Our target is an Hpt domain-containing protein from an unclassified Sarcina, possibly just one domain of it.

Target sequence: MGLTISEFYSRTGGNYQEVISHLADEKRVARFLKMFLSDPSFESLEEALEQGNVQEAFRAVHTLKGVCLNMGFSGLYKECNKVTEDLRSGNLEAGMQNMPALRQRYRSIVESIGQLDQV

Starting antibody Fv, with heavy (HC) and light (LC) chains each numbered sequentially: VH: EVQLVESGGDLVKPGGSLKLSCAASGFTFDQYMMSWVRQTPDKRLEWVATISSDGSTTYYPDTVKGRFTISRDNAKNTLYLQMSSLKSEDTAMYYCTRARGHDSPYFLGFEYWGQGTSVTVSS VL: NIMMTQSPSSLAVSAGEKVTMNCKSSQSLLNEDLEINFLAWYQQKPGQSPKLLIYWADARNSGVPDRFTGSGSGTDFTLTISSVQTEDLAVYYCHQTLDSDGQTFGGGTKLEIK

Structure prediction before any mutation:
């Protein structure tokens, strides 16, 4: 038994009403949720941090933050914002210390998207 | 409310340079893609440049690539367009625009537009 | 570059009439995976800056009256005003955003009120 889109947002603590106002209708919300699975920003962030590339890590997490705002991923947005501000100041060590919480939120969202009903 | 105020338009000779500015207020500037769009005297609209919210990625059409540079200073809430090697066909009203929505792999259009600043390139 | 052709170049109607104007692209603007057409419509009233009306071909921007409807897919798009008001006097532009390095606008349709 899979999740409806409404159940997905309730479970993940997002603002579904705000999201639908951006994306126009529920069918498009569903397509963008599935498209999020292909967004490279999280993998790019991980890769850049592993290489110590603060500039690319900043670009990647800032992009992921913007996607979270558009999609109403409030929890992941907050974690992305922390890492974004750490990396904006050049503080790689602080950014890496905040990554476990970001990863947890990211994985939870990806798993929940995988549980959506066929629409 | 969202305000975009352009400045720096002027009369310049062909081959000259000019830097346009756009002061932004009423929104969190560093969360939005910004663009320049120009309107030529015959009223046609032409996209000129786009910059990502963090400034890391820029986009240009072939007509201005190599001559124009879009940039932003997120600490000052200001967007810039550095123009060089100006031609008579660059004569236009230059508008600062803010994208609808945040950085993403999809674009929703230019939601807010300033009043424009006039650039004339003439011998 | 994707060419955008608008028709007619101008038209005049009486207030209250239905207006239809067209925009044709030289190649498809449809993203099949998203089922979204990357086409926007703008309104420019005399002496004013352009204003976003429609994005993704058929989604109305905030504050845009119900009388404005975007439709179409692929290469052929339509902006319809169901009952024209005197304040709708403007030039209307379509805009493709499929090619992020080659965004282009149509030449515009001028709407006059008799």
């Amino acid at each position: 038994m899979g999740l409806t889109i409404s159940e997905f947002y309730s479970r993940t603590g997002g603002n579904y009403q705000e999201v639908i106002s951006h994306l126009a209708d529920e069918k498009r919300v569903a397509r963008f949720l599935k498209m999020f699975l292909s967004d490279p920003s999280f993998e790019s962030l991980e890769e850049a941090l592993e290489q110590g590339n603060v500039q690319e890590a900043f670009r990647a997490v800032h992009t992921l933050k913007g996607v979270c705002l558009n999609m109403g991923f409030s929890g992941l947005y907050k974690e992305c914002n922390k890492v974004t501000e750490d990396l904006r100041s050049g503080n790689l060590e602080a950014g890496m210390q905040n990554m476990p919480a970001l990863r947890q939120r990211y994985r939870s969202i990806v798993e929940s998207i995988g549980q959506l009903d066929q629409v | 409310e969202v305000q975009l105020v352009e400045s720096g338009g002027d009369l310049v000779k062909p081959g000259g340079s000019l830097k346009l500015s756009c002061a932004a207020s009423g929104f969190t500037f560093d969360q939005y893609m910004m663009s320049w769009v120009r309107q030529t005297p015959d009223k046609r609209l032409e996209w000129v440049a786009t910059i990502s919210s963090d400034g890391s990625t820029t986009y240009y059409p072939d007509t201005v690539k190599g001559r124009f540079t879009i940039s932003r200073d997120n600490a000052k809430n200001t967007l810039y367009l550095q123009m060089s090697s100006l031609k008579s066909e660059d004569t236009a009203m230059y508008y600062c625009t803010r994208a609808r929505g945040h950085d993403s792999p999809y674009f929703l259009g230019f939601e807010y537009w300033g009043q424009g600043t006039s650039v004339t390139v003439s011998s | 570059n994707i060419m955008m052709t608008q028709s007619p170049s101008s038209l005049a109607v009486s207030a209250g009439e239905k207006v239809t104007m067209n925009c044709k692209s030289s190649q498809s603007l449809l993203n099949e995976d998203l089922e979204i057409n990357f086409l926007a419509w703008y309104q420019q009233k005399p002496g004013q800056s352009p204003k976003l009306l429609i994005y993704w071909a058929d989604a109305r921007n905030s504050g845009v009256p119900d009388r404005f409807t975007g439709s179409g897919s692929g290469t052929d798009f339509t902006l319809t005003i169901s009952s024209v008001q005197t304040e709708d006097l403007a030039v209307y532009y379509c805009h493709q955003t499929l090619d992020s390095d080659g965004q282009t606008f149509g030449g515009g349709t001028k709407l006059e009120i008799k």

Every structure and binding effect here is computed, and none is measured.

We begin with HC Asp30Ser and LC Leu34Asn together, and predicted recognition of the target is poorer. HC Asp30 has no steady contact at this stage, while LC Leu34, in CDR-L1, rests against the target's Arg31, Phe32 and Met35. The mutant cannot be placed on the target with confidence. A polar asparagine probably suits that greasy patch less well, but we can't separate the two replacements. We keep the starting design.

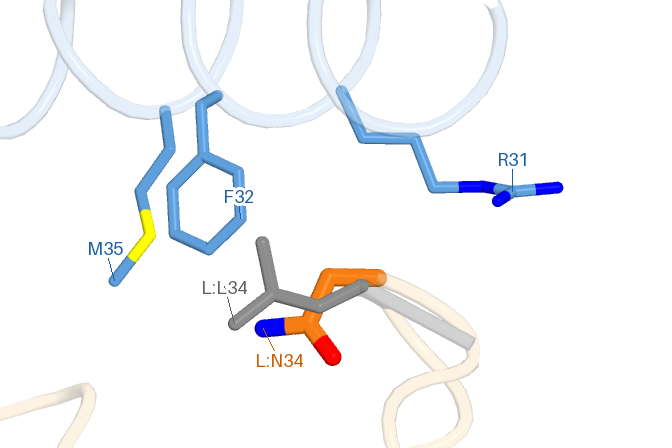
LC Leu34Asn, overlaid on the earlier pose, beside target Arg31, Phe32 and Met35, with the old side chain gray, the new one orange and target residues blue. These views use one predicted model apiece and draw its polar contacts as dashes; the text follows the consensus of the predictions, so the two can differ.

Modeling suggests that, upon LC Asp58Met, the binder loses affinity for the target. This CDR-L2 aspartate forms a salt bridge with the target's Arg28. Methionine has no charge to offer, and the mutant has no reliable pose, so the charge pair seems to matter. The aspartate stays.

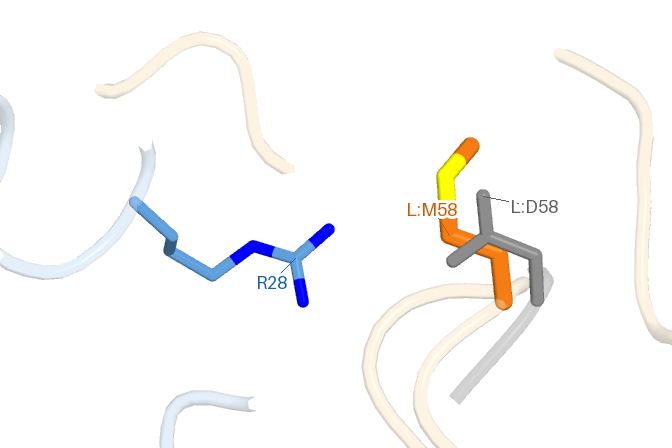
LC Asp58Met beside target Arg28.

With LC Trp56Ser, also in CDR-L2, the predicted affinity falls. The tryptophan lies against the target's Leu23, Arg28 and Phe32, and with serine the binding position becomes uncertain. A small hydroxyl side chain presumably can't cover the surface that the broad indole ring does. We keep the tryptophan.

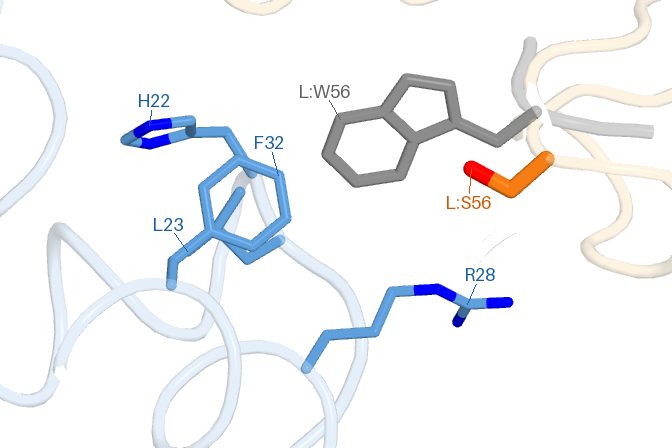
LC Trp56Ser with target His22, Leu23, Arg28 and Phe32.

For the LC Leu34Glu mutant, we'd expect weaker binding than for the best design so far. You might imagine glutamate pairing with the target's Arg31, but no convincing pose emerges. Remember that leucine also touches Phe32 and Met35 there. Both asparagine and glutamate are poor matches for such neighbors, which suggests that this position needs a nonpolar side chain. Leucine remains.

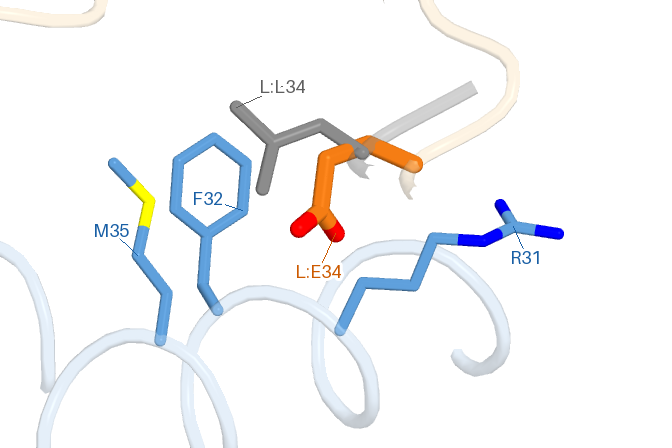
LC Leu34Glu, overlaid on the earlier pose, with target Arg31, Phe32 and Met35.

With HC His102Lys, in CDR-H3, the modeled hold on the target tightens greatly. Histidine sits against the target's Gly66, Leu69 and Asn70, with a backbone hydrogen bond to Asn70. Lysine keeps that bond and the Gly66 contact, gives up the other packing, and reaches Thr63 and His62, hydrogen bonding to the latter.

The pose shifts too. HC Ser53 and Asp54 let go of the target's His62, and HC Asp54 also leaves Phe58. Meanwhile, HC Gln31 settles against the target's Lys65 and hydrogen bonds to His62 and the Gly66 backbone. The gain may owe as much to this rearrangement as to lysine's own contacts. This becomes the best design so far.

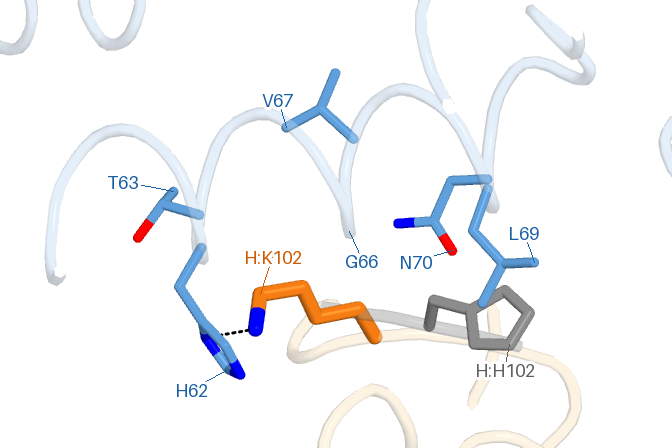
HC His102Lys with target His62, Thr63, Gly66, Val67, Leu69 and Asn70.

In the mutant combining HC Asp30Glu and LC Glu35Asp, predicted recognition is about the same. In the shifted pose, HC Asp30 touches and hydrogen bonds to the target's His62 and pairs with Arg88. Glutamate retains only the Arg88 salt bridge and comes near the like charge of Glu85. Shortening LC Glu35 costs its salt bridges to the target's Lys27 and Arg31 and its packing on Arg31, leaving a backbone bond to Arg28. HC Lys102 trades its Thr63 contact for a bond to the His62 backbone. The contacts don't explain why these losses cost so little, and we take neither replacement forward.

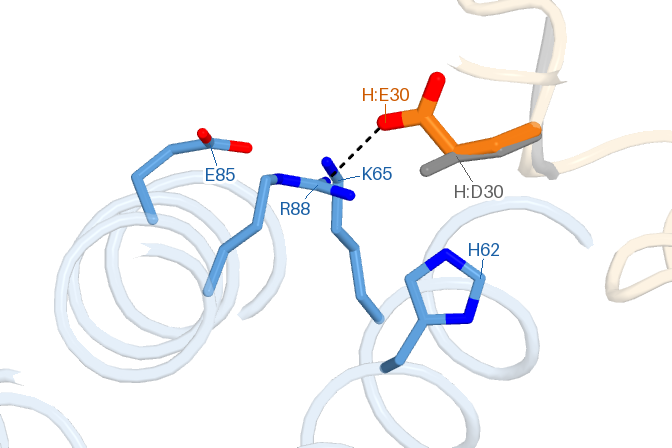
HC Asp30Glu with target His62, Lys65, Glu85 and Arg88.

Modeling suggests that LC Ser62Tyr costs the binder a great deal of affinity. This CDR-L2 serine only grazes the target's Ser21, yet with tyrosine there is no dependable pose. Perhaps the ring is too bulky for this edge of the interface, though such a light contact tells us little. Serine stays.

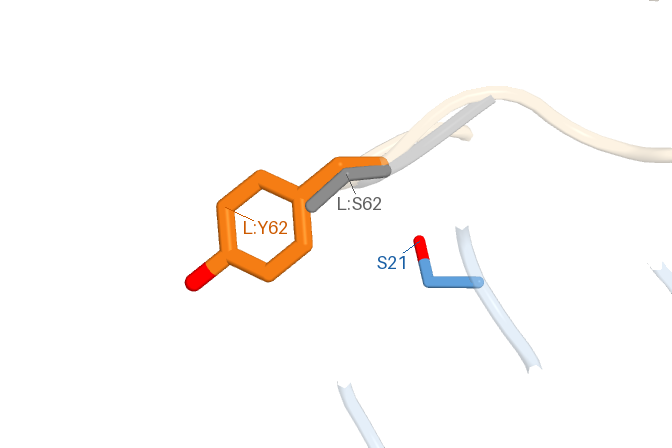
LC Ser62Tyr, overlaid on the earlier pose, near target Ser21.

With HC Arg100Gln, predicted affinity falls steeply. The CDR-H3 arginine leans on the target's His22 and hydrogen bonds to its backbone, whereas the mutant can't be confidently positioned. Glutamine can donate hydrogen bonds too, so arginine's reach or its charged guanidinium group is probably what counts. We retain arginine.

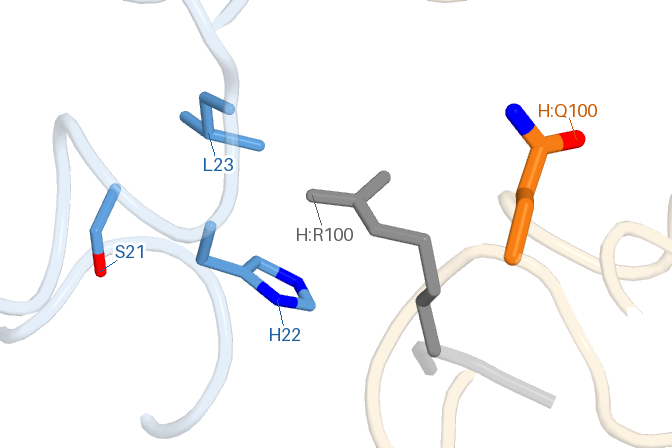
HC Arg100Gln with target Ser21, His22 and Leu23.

For HC Gln31Asp, in CDR-H1, we'd expect much stronger binding than for the best design so far. Glutamine lies against the target's Lys65 and hydrogen bonds to His62 and the Gly66 backbone. Aspartate instead forms a salt bridge with Lys65, nestles against Leu69 and Tyr77, and hydrogen bonds to Tyr77. Next door, HC Asp30 now pairs with Lys65 as well, while HC Lys102 exchanges its Thr63 contact for a bond to the His62 backbone. Meeting the target's lysine with negative charge is the likely benefit. We carry Asp31 forward.

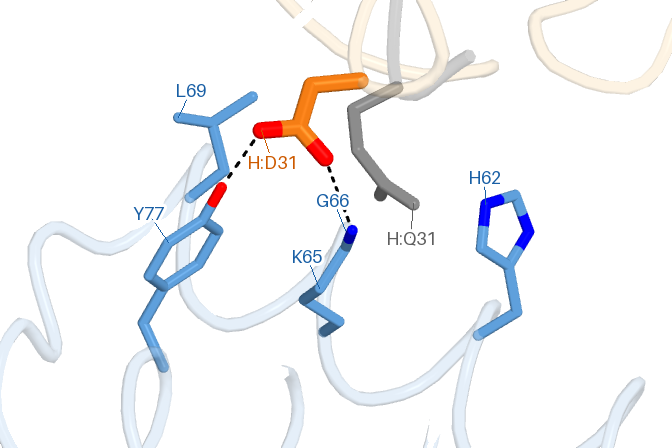
HC Gln31Asp with target His62, Lys65, Gly66, Leu69 and Tyr77.

With HC Tyr106Pro, the modeled hold loosens sharply. Tyrosine rests on the target's Phe32, and the proline mutant has no trustworthy pose. Proline removes an aromatic partner and also constrains the CDR-H3 backbone, so either effect could be responsible. We keep tyrosine.

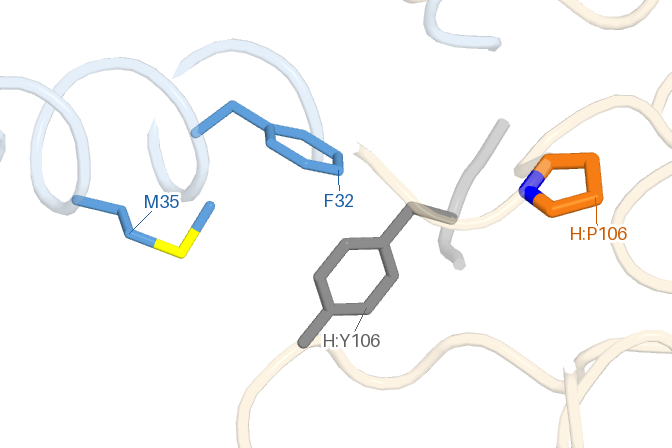
HC Tyr106Pro, overlaid on the earlier pose, with target Phe32 and Met35.

In the LC Ser100Thr mutant, predicted recognition is intact. Neither residue at this CDR-L3 position makes steady contact with the target, so the extra methyl group seems to have little to affect. The best design so far is unchanged.

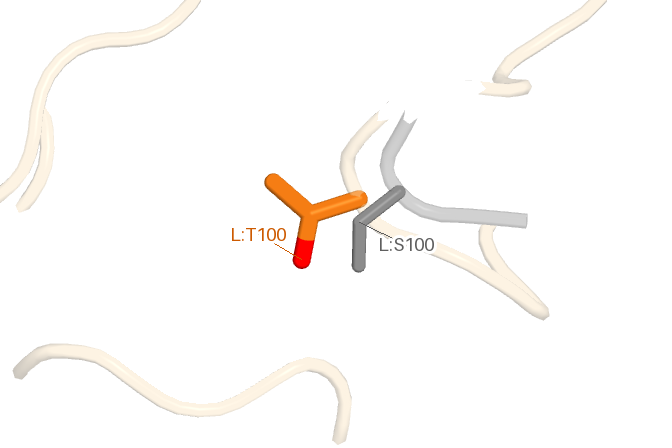
LC Ser100Thr, with no target residue close enough to draw.

Modeling suggests that, upon HC Gly109Asp, the binder retains its affinity. Glycine and aspartate alike have no lasting target contact from this part of CDR-H3. HC Arg100 loses its packing against the target's His22, apparently at little cost. With nothing gained, we stay with glycine.

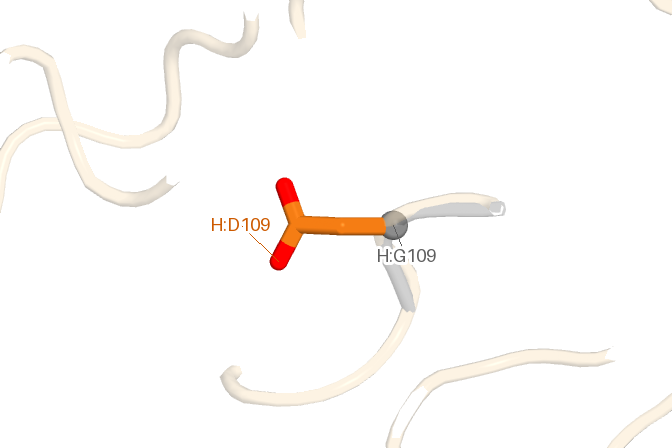
HC Gly109Asp, with no target residue close enough to draw.

With HC Ser52Asn and HC Lys102His together, predicted affinity rises. Position 52, in CDR-H2, has no steady target contact before or after. Restoring histidine at 102 gives up lysine's hydrogen bonds to the target's His62, while preserving the Gly66 contact and the backbone bond to Asn70. These contacts don't explain the improvement, and we can't credit either replacement alone. Notice that lysine's earlier advantage came before HC Asp31 was present, so its value may depend on its neighbors. Both replacements enter the best design so far.

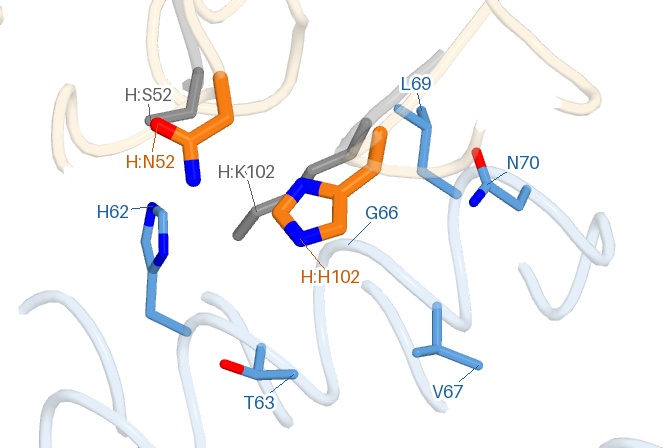
HC Lys102His and HC Ser52Asn with target His62, Thr63, Gly66, Val67, Leu69 and Asn70.

For HC Tyr32Ile, we'd expect far weaker binding than for the best design so far. This CDR-H1 tyrosine lies against the target's Leu69, and isoleucine leaves the pose uncertain. Being hydrophobic is apparently not enough, and the ring's shape or reach may be needed. Tyrosine stays.

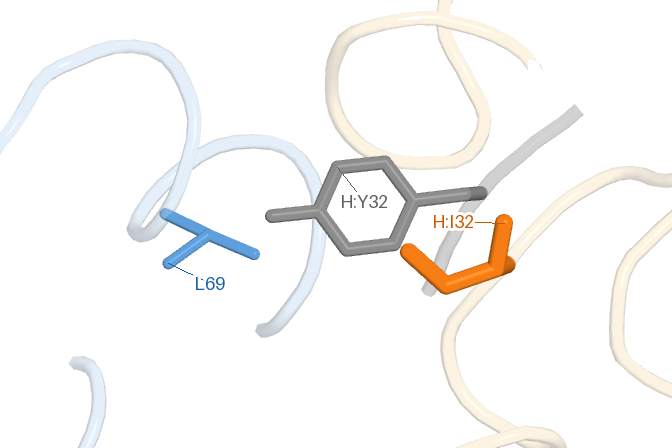
HC Tyr32Ile beside target Leu69.

With HC Arg100Gly and HC Phe107Leu, the modeled hold loosens considerably. In CDR-H3, arginine engages the target's His22, while phenylalanine touches His22, Leu23, Phe32 and Asn70. Neither new residue keeps a steady contact. Farther off, HC Asp30 loses its salt bridge to the target's Lys65, and LC Leu34 loses hold of Arg31. Since glutamine at 100 was already very costly, removing arginine could account for this, and leucine's share is unknown. We adopt neither.

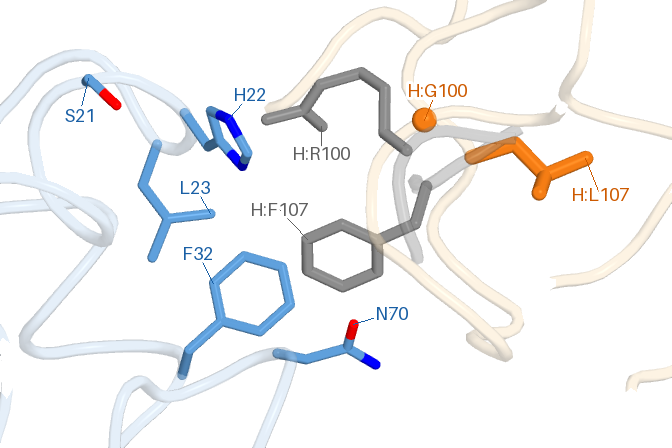
HC Phe107Leu and HC Arg100Gly with target Ser21, His22, Leu23, Phe32 and Asn70.

In the LC Asp33Leu mutant, predicted recognition is much poorer. Both side chains merely brush the target's Arg31, but neighboring LC Leu34 stops packing against that arginine. The aspartate may help shape CDR-L1 or complement the nearby positive charge, although the contacts hardly explain so large an effect. We keep it.

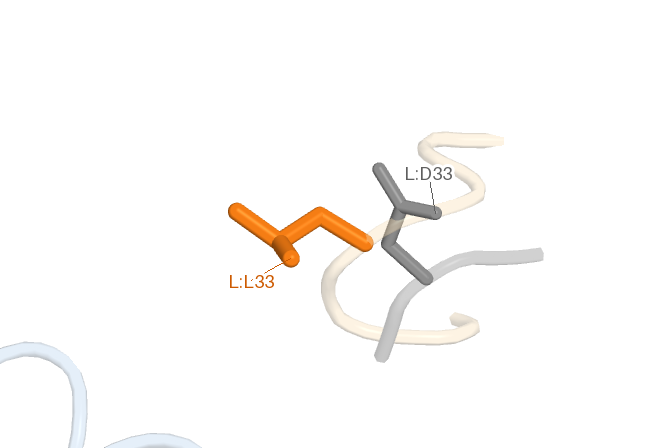
LC Asp33Leu, with no target residue close enough to draw.

So our best design overall carries HC Gln31Asp and HC Ser52Asn, with HC position 102 back at its original histidine. It is predicted to bind far better than the start, with a confidently modeled interface.

Its sequence is: VH: EVQLVESGGDLVKPGGSLKLSCAASGFTFDDYMMSWVRQTPDKRLEWVATINSDGSTTYYPDTVKGRFTISRDNAKNTLYLQMSSLKSEDTAMYYCTRARGHDSPYFLGFEYWGQGTSVTVSS VL: NIMMTQSPSSLAVSAGEKVTMNCKSSQSLLNEDLEINFLAWYQQKPGQSPKLLIYWADARNSGVPDRFTGSGSGTDFTLTISSVQTEDLAVYYCHQTLDSDGQTFGGGTKLEIK

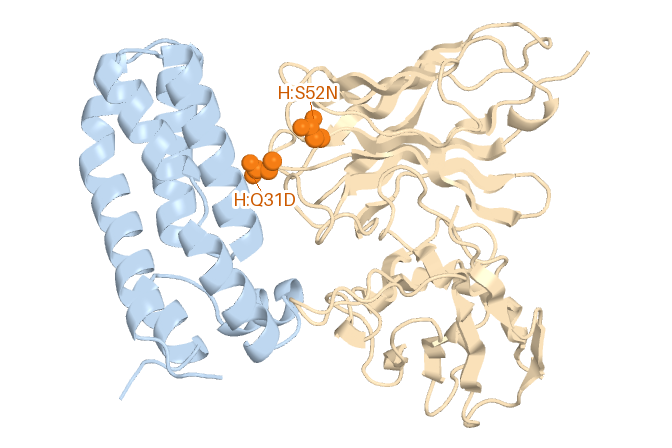
The whole final complex, with the target pale blue, the binder pale orange and side chains that differ from the start as orange spheres.

What does this target want, then? The predictions favor acidic side chains facing its basic helical residues: HC Asp31 at Lys65 and Tyr77, HC Asp30 at Lys65 and Arg88, and LC Asp58 at Arg28. LC Glu35 pairs with Arg31, though exchanging the acids at HC 30 and LC 35 together was tolerated.

They also favor nonpolar and aromatic cover around the target's Phe32, from LC Leu34, LC Trp56 and HC Tyr106, alongside HC Phe107 and LC Ile36, whose individual contributions are untested. The target's Leu69 is best met by HC Tyr32, and its His22 by HC Arg100, with LC Tyr55 also bonding to the backbone there. At HC 102, histidine and lysine both touch the target's Gly66 and bond to Asn70, and the choice seems to depend on context.

The predictions argue against putting polar residues at LC 34, removing the aromatic rings, or giving up HC Arg100 or LC Asp58. They also warn against tyrosine at LC 62 and leucine at LC 33, even though the original residues there scarcely touch the target.